Researcher: Our nanobody covers a patch of strands, loops and helix on its target, an FeS cluster biogenesis domain-containing protein from Gammaproteobacteria.

The target sequence: MISLTPEAAEHILDSAKQGNMANMPLRVAVTRREDGSFHYALGFDDIDRQDDHKFESEGIQIVVAPQSMELLTGTIIDYVDLDGSKEIIFINPNDPAQQ

The starting binder: QVKLEESGGGLVQAGGSLRLSCAASERTFRRYASAWFRQAPGAEREFVAVIRWSDGKTYYADSVKGRFTISRDNAKVTVYLQMNNLKREDTAVYFCAVNKEDMAFGFIGSADYWGQGTQVTVSS

Folding the sequences together gives this model.
């Protein structure tokens, strides 16, 4: 299961409206770099991809490819103030840097 | 590592046109979604346009829809932004960005690689 905070959802919806991508699923992806660290990607994707895992949080459809799902289980996506600017962050119990 | 180099910026009168180019250093660029973002002085960087590699589908910010066209040339490993009917509010540094995931990325933090930017200035 992957979820959004209300703050993250509001920001994501605003971005979708600005780009004319409203009602498109949010794709969340992660890959493991060679040093073991996680690389996250976030975007809108209305392509029907076989075997996607599908979730809903805060009224947003979330899609995750099978190869990312194991690394993303239990992730919360938040939108927080970091050093004076707001940023999307991934709170992920599977991420070695967060253990 | 993908290196992105933007070009084609400059000074143009309102109502004029410019074509921006973004050259990529690697041919694997063909499997990347490509986008343009811009940043005006004192503003946050904002989405302009994106093109997906798998189906060539494009999305545009409302502020540029109908005036700007994103396109790509896989043989030249290049993404373009054709900007027509330019307005003073289009003045900004324009950034090329790419993402390994073939998605319509309108978030600044979701790009894998960024170019250094090219200045576009629209005078009246």
């Amino acid at each position: 299961m992957i979820s959004l905070t209300p703050e993250a959802a509001e920001h994501i919806l605003d971005s979708a409206k600005q780009g004319n991508m409203a009602n498109m699923p949010l794709r969340v992806a992660v890959t493991r770099r060679e040093d073991g660290s996680f690389h996250y990607a976030l975007g809108f994707d209305d392509i029907d991809r076989q075997d996607d895992h599908k979730f809903e949080s805060e009224g947003i459809q979330i899609v995750v490819a099978p190869q990312s799902m194991e690394l993303l289980t239990g992730t919360i996506i938040d939108y927080v103030d970091l050093d004076g600017s707001k940023e999307i962050i991934f709170i992920n119990p599977n991420d070695p840097a967060q253990q | 590592q993908v290196k992105l180099e933007e070009s084609g910026g400059g000074l143009v009168q309102a109502g004029g046109s410019l074509r921006l180019s973004c050259a990529a250093s690697e041919r694997t660029f063909r499997r990347y979604a490509s986008a343009w973002f811009r940043q005006a002085p004192g503003a946050e960087r904002e989405f302009v346009a994106v093109i997906r590699w798998s189906d060539g589908k494009t999305y545009y910010a409302d502020s540029v829809k109908g005036r700007f066209t994103i396109s790509r040339d896989n043989a030249k490993v290049t993404v373009y932004l054709q900007m027509n009917n330019l307005k003073r509010e289009d003045t900004a540094v324009y950034f090329c960005a790419v993402n390994k995931e073939d998605m319509a990325f309108g978030f600044i933090g979701s790009a894998d690689y960024w170019g250094q930017g090219t200045q576009v200035t629209v005078s009246s």

Modeller: Every structure and effect here comes from computed predictions, not measurements. Numbering is sequential along each chain, with no antibody scheme. Each step alters the parent, the best design so far. Changed residues are always the binder's, and the residues they contact are the target's.

Researcher: In CDR2, Arg52 forms salt bridges with the target's Asp45 and Asp46. In CDR3, Glu101 rests on Ala29 and Ala41, and Ser110 hydrogen-bonds to Leu42's backbone. Can I order Arg52Tyr, Glu101Trp and Ser110Ile without worrying about binding?

Modeller: No, predicted binding drops, and no reliable pose emerges. Tyrosine cannot form those salt bridges and isoleucine has no hydroxyl, so lost polar pairing may be responsible.

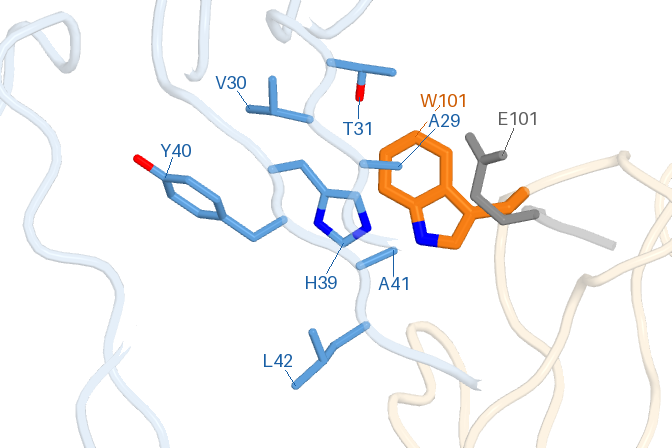
Glu101Trp overlaid on the parent's pose near Ala29 and Ala41, with the old side chain gray, the new one orange and target residues blue. Throughout, dashed lines are the polar contacts of just the one model drawn; the discussion ignores those that don't recur across predictions.

Researcher: Asp55 in CDR2 and Asp102 in CDR3 have no consistent partners, while CDR3's Asp112 hydrogen-bonds to His39. Assume Asp55Pro, Asp102Glu and Asp112His. Is binding predicted to drop?

Modeller: Yes, it is, and the placement is uncertain. Histidine may fit poorly against the target's His39, or proline may distort CDR2.

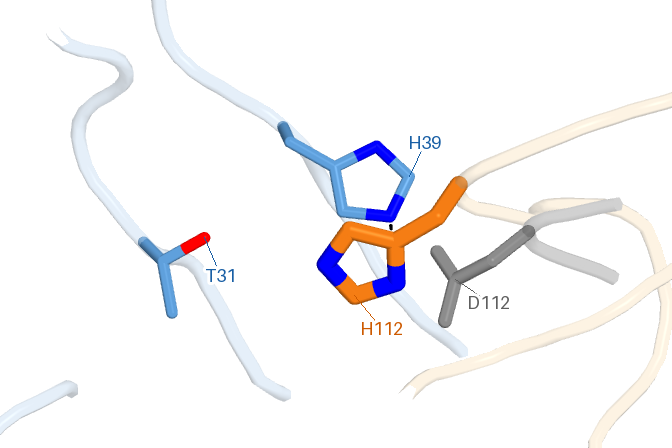
Asp112His beside the target's Thr31 and His39.

Researcher: Tyr59 in CDR2 lies against Met21 and Met24 and hydrogen-bonds to Asp46, while Asp102 has no regular contact. Would you keep a Tyr59Lys, Asp102Trp variant?

Modeller: Drop it; predicted binding suffers, with no dependable pose. Lysine plausibly suits the methionines less than a ring does, though the tryptophan could also be responsible.

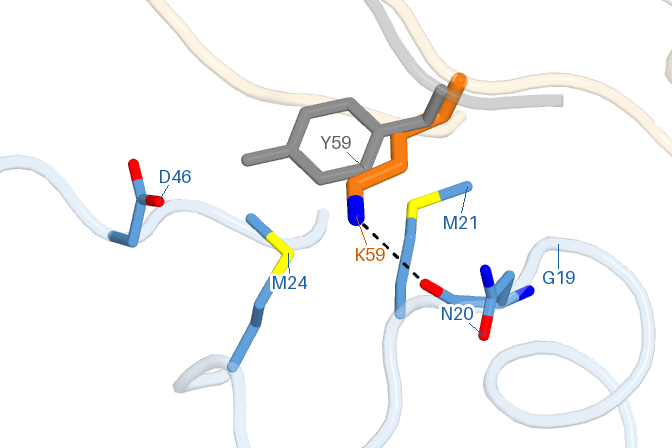
Tyr59Lys near the target's Met21, Met24 and Asp46.

Researcher: Phe107 in CDR3 nestles among Ile12, Ser15, Leu42 and Phe44. Does Phe107Ile, together with Tyr59Leu beside the methionines, cost us anything?

Modeller: Yes, predicted binding falls, and the complex is unresolved. Both replacements are hydrophobic, which suggests that size or ring shape also matters at one site or both.

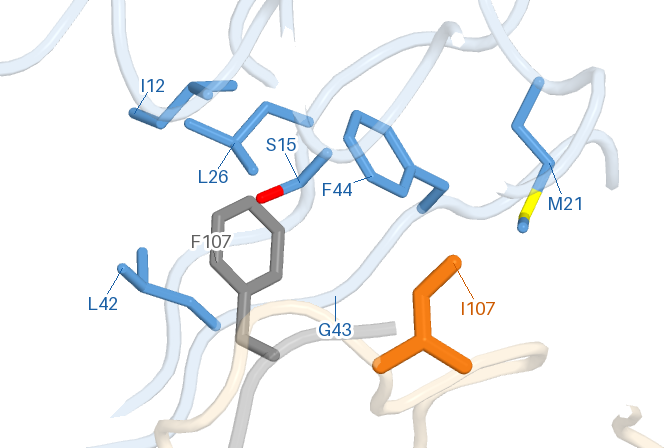
Phe107Ile among the target's Ile12, Ser15, Leu42 and Phe44.

Researcher: Met103 in CDR3 lies across Arg27, Leu42 and Gly43. Does Met103Ser outperform the parent when joined by Arg52Tyr at the aspartates and Asp112Thr at His39?

Modeller: No, it is predicted to underperform badly, without a credible pose. Serine and threonine may be too short to reach the old partners, and the salt-bridging arginine is gone too.

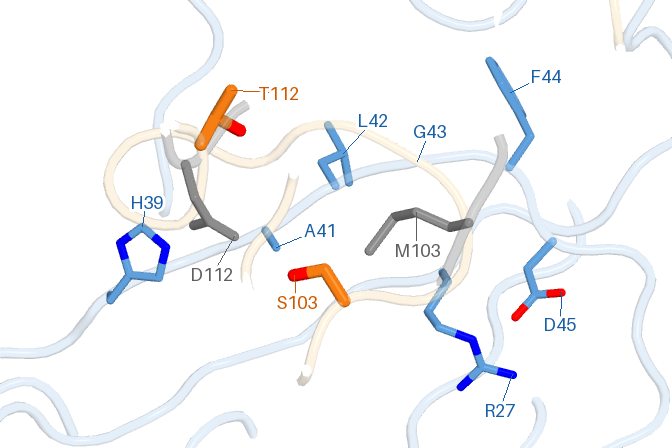
Met103Ser and Asp112Thr overlaid on the parent's pose near Arg27, His39 and Leu42.

Researcher: Take Arg52Gly at the aspartates, Glu101Arg over the alanines and Met103Phe over Leu42. Would that binder hold on more firmly?

Modeller: No, less firmly in the prediction, and its position is unclear. Glycine offers the aspartates no charge, while the new arginine might be repelled by the target's Arg27 or Arg49.

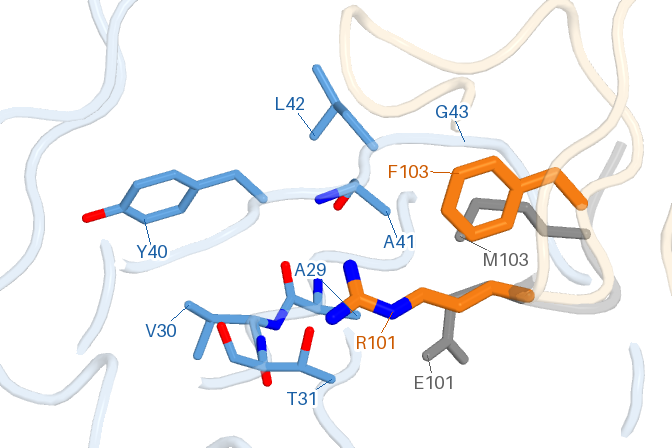
Met103Phe and Glu101Arg overlaid on the parent's pose near Ala29, Ala41 and Leu42.

Researcher: Can I safely order Arg52Phe and Tyr59Phe, replacing two CDR2 residues that both contact Asp46?

Modeller: No, binding likely drops, and no pose can be trusted. The pair removes a charge and a hydroxyl beside an acidic loop, and this step cannot tell their effects apart.

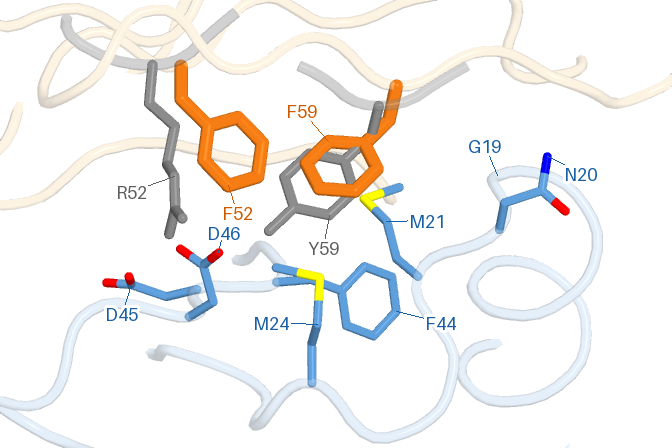
Tyr59Phe and Arg52Phe near the target's Met24, Asp45 and Asp46.

Researcher: Ser54 in CDR2 grazes Ile47. In CDR3, Gly106 brushes Ser15 and Met21, and Gly109 has no lasting contact. Assume Ser54Lys, Gly106Phe and Gly109Asn. Is binding predicted to drop?

Modeller: No, it is predicted to rise sharply, making this the new parent. Lys54 leans on Ile47, Asn109 hydrogen-bonds to Ile88's backbone, and Phe106 only skims Leu42 and Gly43. The binder's Phe105 now meets Phe44, Phe107 pairs backbones with Leu42, and Glu101 reaches Arg49, while framework contacts with the target's Gly19 and Asn20 disappear. Replacing two flexible glycines may settle CDR3 against the strand, but no change can be credited alone.

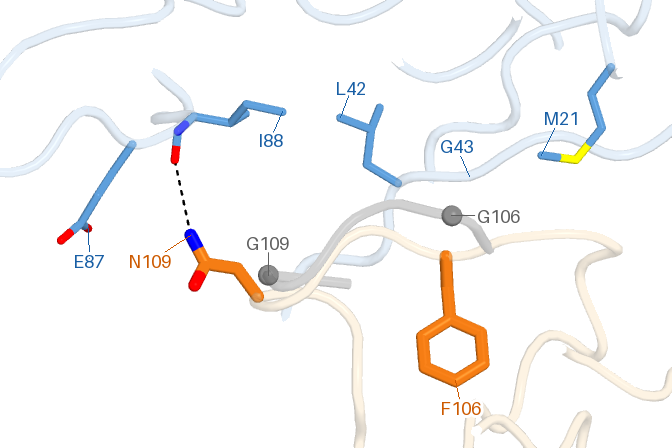
Gly109Asn and Gly106Phe near the target's Leu42, Gly43 and Ile88.

Researcher: Arg52 still pairs with the aspartates, Phe107 now also reaches Ile88, and Asn109 bonds to that residue's backbone. Would you keep Arg52His, Phe107Thr and Asn109Met?

Modeller: Drop them; predicted binding suffers heavily, with no settled pose. Mostly neutral histidine, small threonine and nonpolar methionine probably give up charge pairing, burial and a hydrogen bond together.

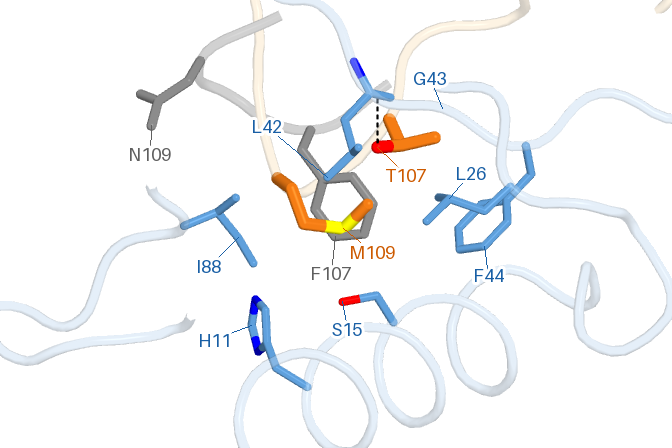
Phe107Thr and Asn109Met near the target's Leu42, Phe44 and Ile88.

Researcher: Phe105 in CDR3 contacts Met21 and pairs backbones with Phe44. Ser110 touches Ala41 and bonds to Leu42's backbone. Do Phe105Tyr and Ser110Asp cost us anything?

Modeller: Yes, a great deal of predicted binding. The binder shifts, Tyr105 lands on Gly43, and Asp110 finds no stable partner. Aspartate cannot donate a hydrogen bond as serine's hydroxyl does, which may unseat the loop, though the tyrosine could contribute.

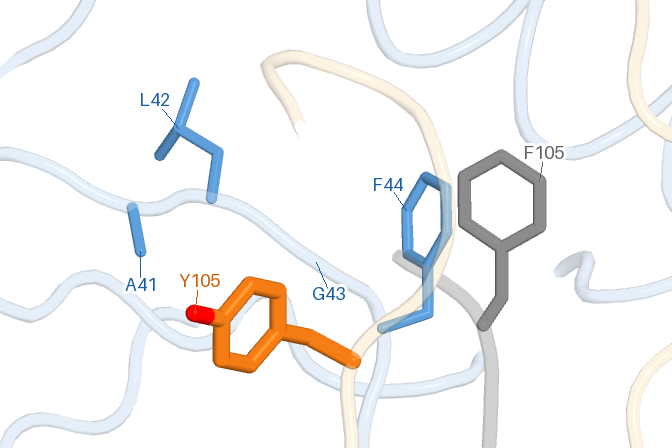
Phe105Tyr in an overlay near the target's Gly43 and Phe44.

Researcher: Glu101 touches Ala29 and forms a salt bridge with Arg49, which Asp102 just brushes. Does Glu101Asp with Asp102Tyr outperform the parent?

Modeller: No, it is predicted to fall far short. The pose moves, Asp101 loses its partners, Tyr102 merely grazes Ala65, Gln67 and Ser68, and the binder's Met103 leaves Leu42. Aspartate keeps the charge but may lack the reach, and tyrosine may redirect the loop.

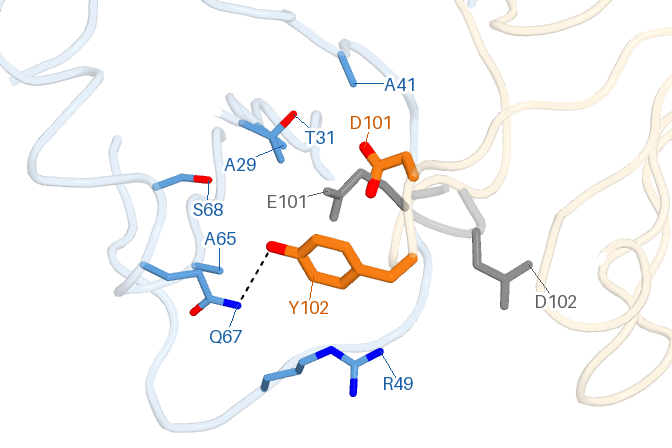
Glu101Asp and Asp102Tyr with the target's Ala29, Arg49 and Gln67.

Researcher: Met103 spans Arg27 and Ala41 through Gly43, Phe105 lies on Met21 and Phe44, and Phe106 skims Leu42. With Met103Phe, Phe105Tyr and Phe106Gln, would the binder hold more firmly?

Modeller: No, much less firmly in the model. Yet Phe103 and Tyr105 retain the old contacts, Tyr105 adds Ser15, and Gln106 still skims Leu42. The binder's Glu101 loses a backbone hydrogen bond with Arg49, but the contacts hardly explain so large a fall.

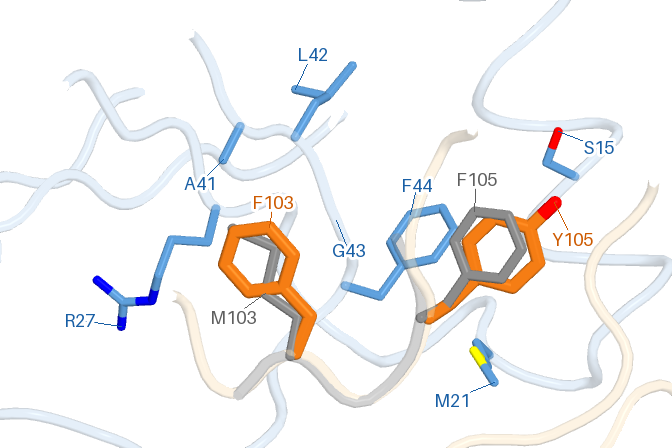
Met103Phe and Phe105Tyr near the target's Met21, Arg27 and Phe44.

Researcher: Lys54 leans on Ile47, Tyr59 covers Met21 and Met24, and CDR3's Ala111 lightly meets His39. Can I safely order Lys54Asp, Tyr59Asn and Ala111Pro?

Modeller: No, binding should drop steeply, and no reliable complex appears. Possible causes are negative charge near the target's aspartates, a missing ring at the methionines and proline straining CDR3.

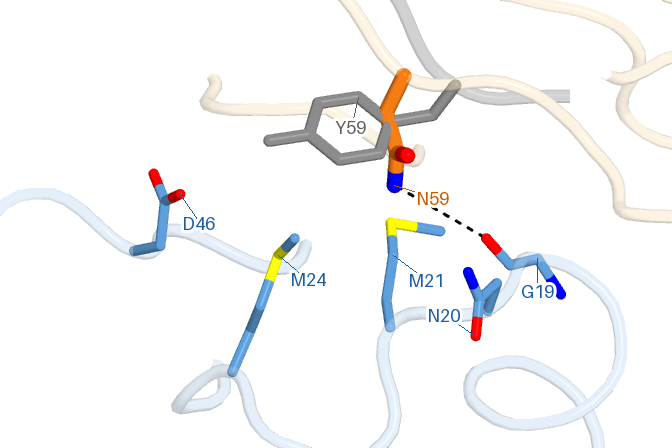
Tyr59Asn near the target's Met21, Met24 and Asp46.

Researcher: Assume Arg52Tyr at the aspartates, Phe105Val at Met21 and Phe44, and Asp112His at the hydrogen bond to His39. Is binding predicted to drop?

Modeller: Yes, by a wide margin, with the placement uncertain. Valine probably covers too little of that hydrophobic surface, but both other changes have already appeared in losing variants.

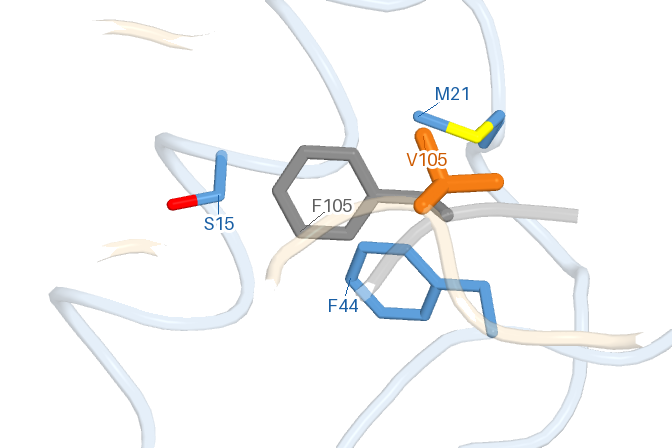
Phe105Val overlaid on the parent's pose near Ser15, Met21 and Phe44.

Researcher: Lys54 touches Ile47, Phe106 skims Leu42 and Gly43, and Asn109 bonds to Ile88. Would you keep Lys54Ser, Phe106Ile and Asn109Leu?

Modeller: Drop them; predicted binding suffers. In a shifted pose, Ser54 loses contact, Ile106 meets Met21, Met24 and Phe44's backbone, and Leu109 settles on Leu42 and Phe44. The new hydrophobic contacts seem to displace useful ones, as the binder's Met103 leaves Arg27 and Leu42.

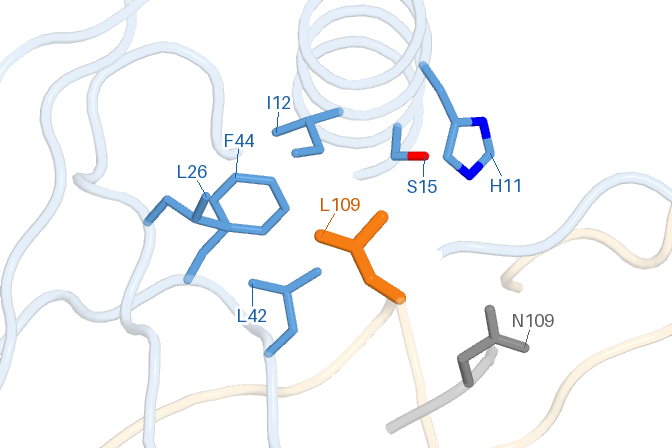
Asn109Leu in an overlay near the target's Leu42 and Phe44.

Researcher: In this parent, Tyr59 rests on Met21 and Met24. Does Tyr59Phe alone cost us anything?

Modeller: No, it gains predicted binding and becomes the parent. Phe59 stays on Met24, though not Met21. The hydroxyl had already lost its bond to Asp46, so removing it may spare an unpaired polar group at a hydrophobic surface. This also points to Arg52Phe as the trouble in the earlier pair, although that parent was different.

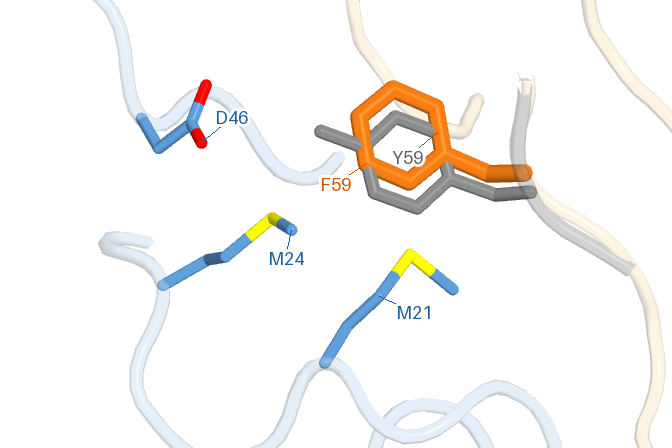
Tyr59Phe beside the target's Met21, Met24 and Asp46.

Researcher: Glu101 contacts Ala29 and Arg49, Phe105 lies on Met21 and Phe44, and Phe107 sits between helix and strands. Does Glu101Val with Phe105Asn and Phe107Met outperform the parent?

Modeller: No, it is predicted to do far worse and has no convincing pose. Losing both rings probably strips much of CDR3's hydrophobic contact, and valine offers Arg49 no charge.

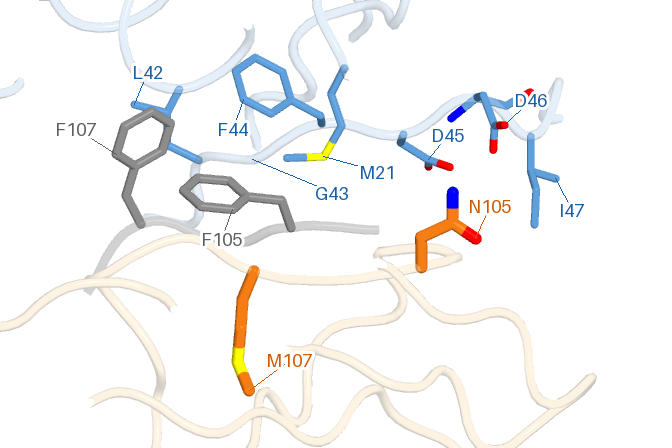
Phe107Met and Phe105Asn overlaid on the parent's pose near Met21, Leu42 and Phe44.

Researcher: Asn99 in CDR3 grazes Ala41, and Asp112 hydrogen-bonds to His39. With Asn99Ala and Asp112Asn, would the binder hold more firmly?

Modeller: Yes, more firmly by prediction, so both carry forward. Ala99 has no regular partner, while Asn112 keeps the hydrogen bond and also presses against His39. The binder's Ser110 gains a backbone bond with His39, and Glu101 gains Arg27 and Ala41 while losing its backbone bond with Arg49. Asparagine preserves aspartate's shape, unlike histidine or threonine, and alanine may let the loop sit closer. Either could be responsible.

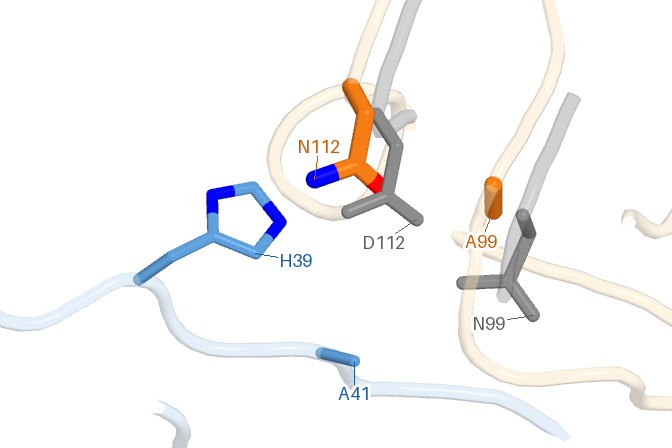
Asp112Asn and Asn99Ala beside the target's His39 and Ala41.

Researcher: Phe107 now contacts His11, Ile12, Ser15, Leu42, Gly43, Phe44 and Ile88, and pairs backbones with Leu42. Can I safely order Phe107Pro?

Modeller: No, predicted binding drops sharply. Pro107 holds no consistent contact, the pose shifts, and the binder's Phe105 leaves Met21. Proline lacks both the aromatic ring and a backbone NH, so it probably undoes burial and strand pairing together.

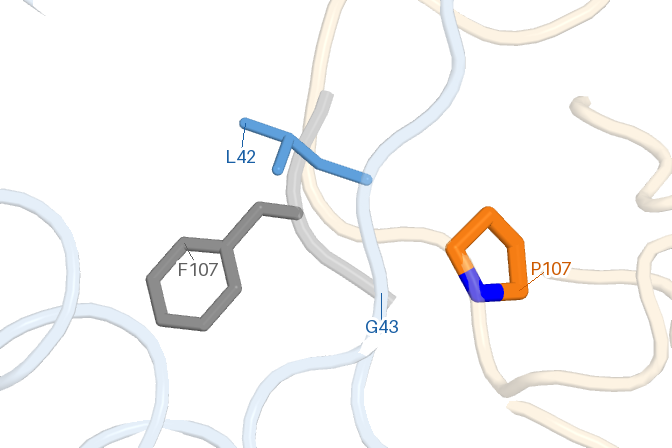
Phe107Pro in an overlay near the target's Leu42 and Gly43.

Researcher: Which design comes out best overall?

Modeller: The one carrying Ser54Lys, Tyr59Phe, Asn99Ala, Gly106Phe, Gly109Asn and Asp112Asn. It is predicted to bind far better than the start, with a confidently modelled interface.

Its sequence: QVKLEESGGGLVQAGGSLRLSCAASERTFRRYASAWFRQAPGAEREFVAVIRWKDGKTFYADSVKGRFTISRDNAKVTVYLQMNNLKREDTAVYFCAVAKEDMAFFFINSANYWGQGTQVTVSS

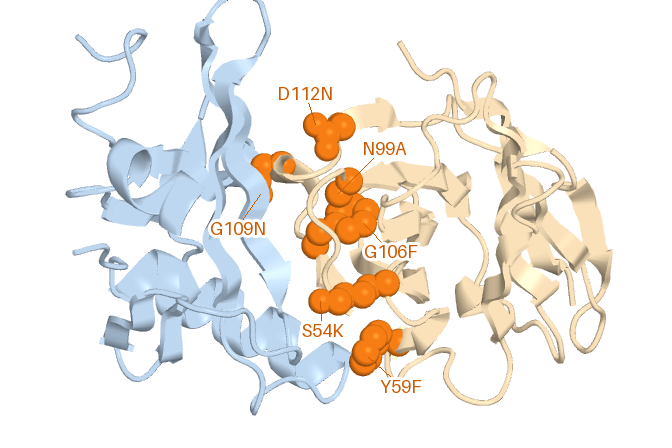
The final complex, with the target pale blue, the binder pale orange and side chains that differ from the start as orange spheres.

Researcher: What does this target want from a binder?

Modeller: The predictions favor a CDR3 laid along the target's strand from His39 to Phe44, with backbone hydrogen bonds from the binder's Ala104, Phe105, Phe107 and Ser110. Phe107 supplies a large ring between helix and strands, Phe105 covers Met21 and Phe44, and Met103 spans Arg27 and Leu42. Around these, they favor a long acidic side chain at 101 for Arg49, a small hydroxyl at 110 for Leu42's backbone, and asparagine at 112 for His39. In CDR2, they favor arginine at 52 for Asp45 and Asp46, and phenylalanine at 59 for Met24. Lys54, Ala99, Phe106 and Asn109 come from winning combinations but show no clear contacts in the final model.

The predictions argue against proline at 107, smaller side chains in place of the interface rings, losing Arg52's charge, and extra hydrophobic contacts that pull CDR3 out of position. Only Tyr59Phe and Phe107Pro appear alone, so the other preferences are inferred from combined changes and modelled contacts.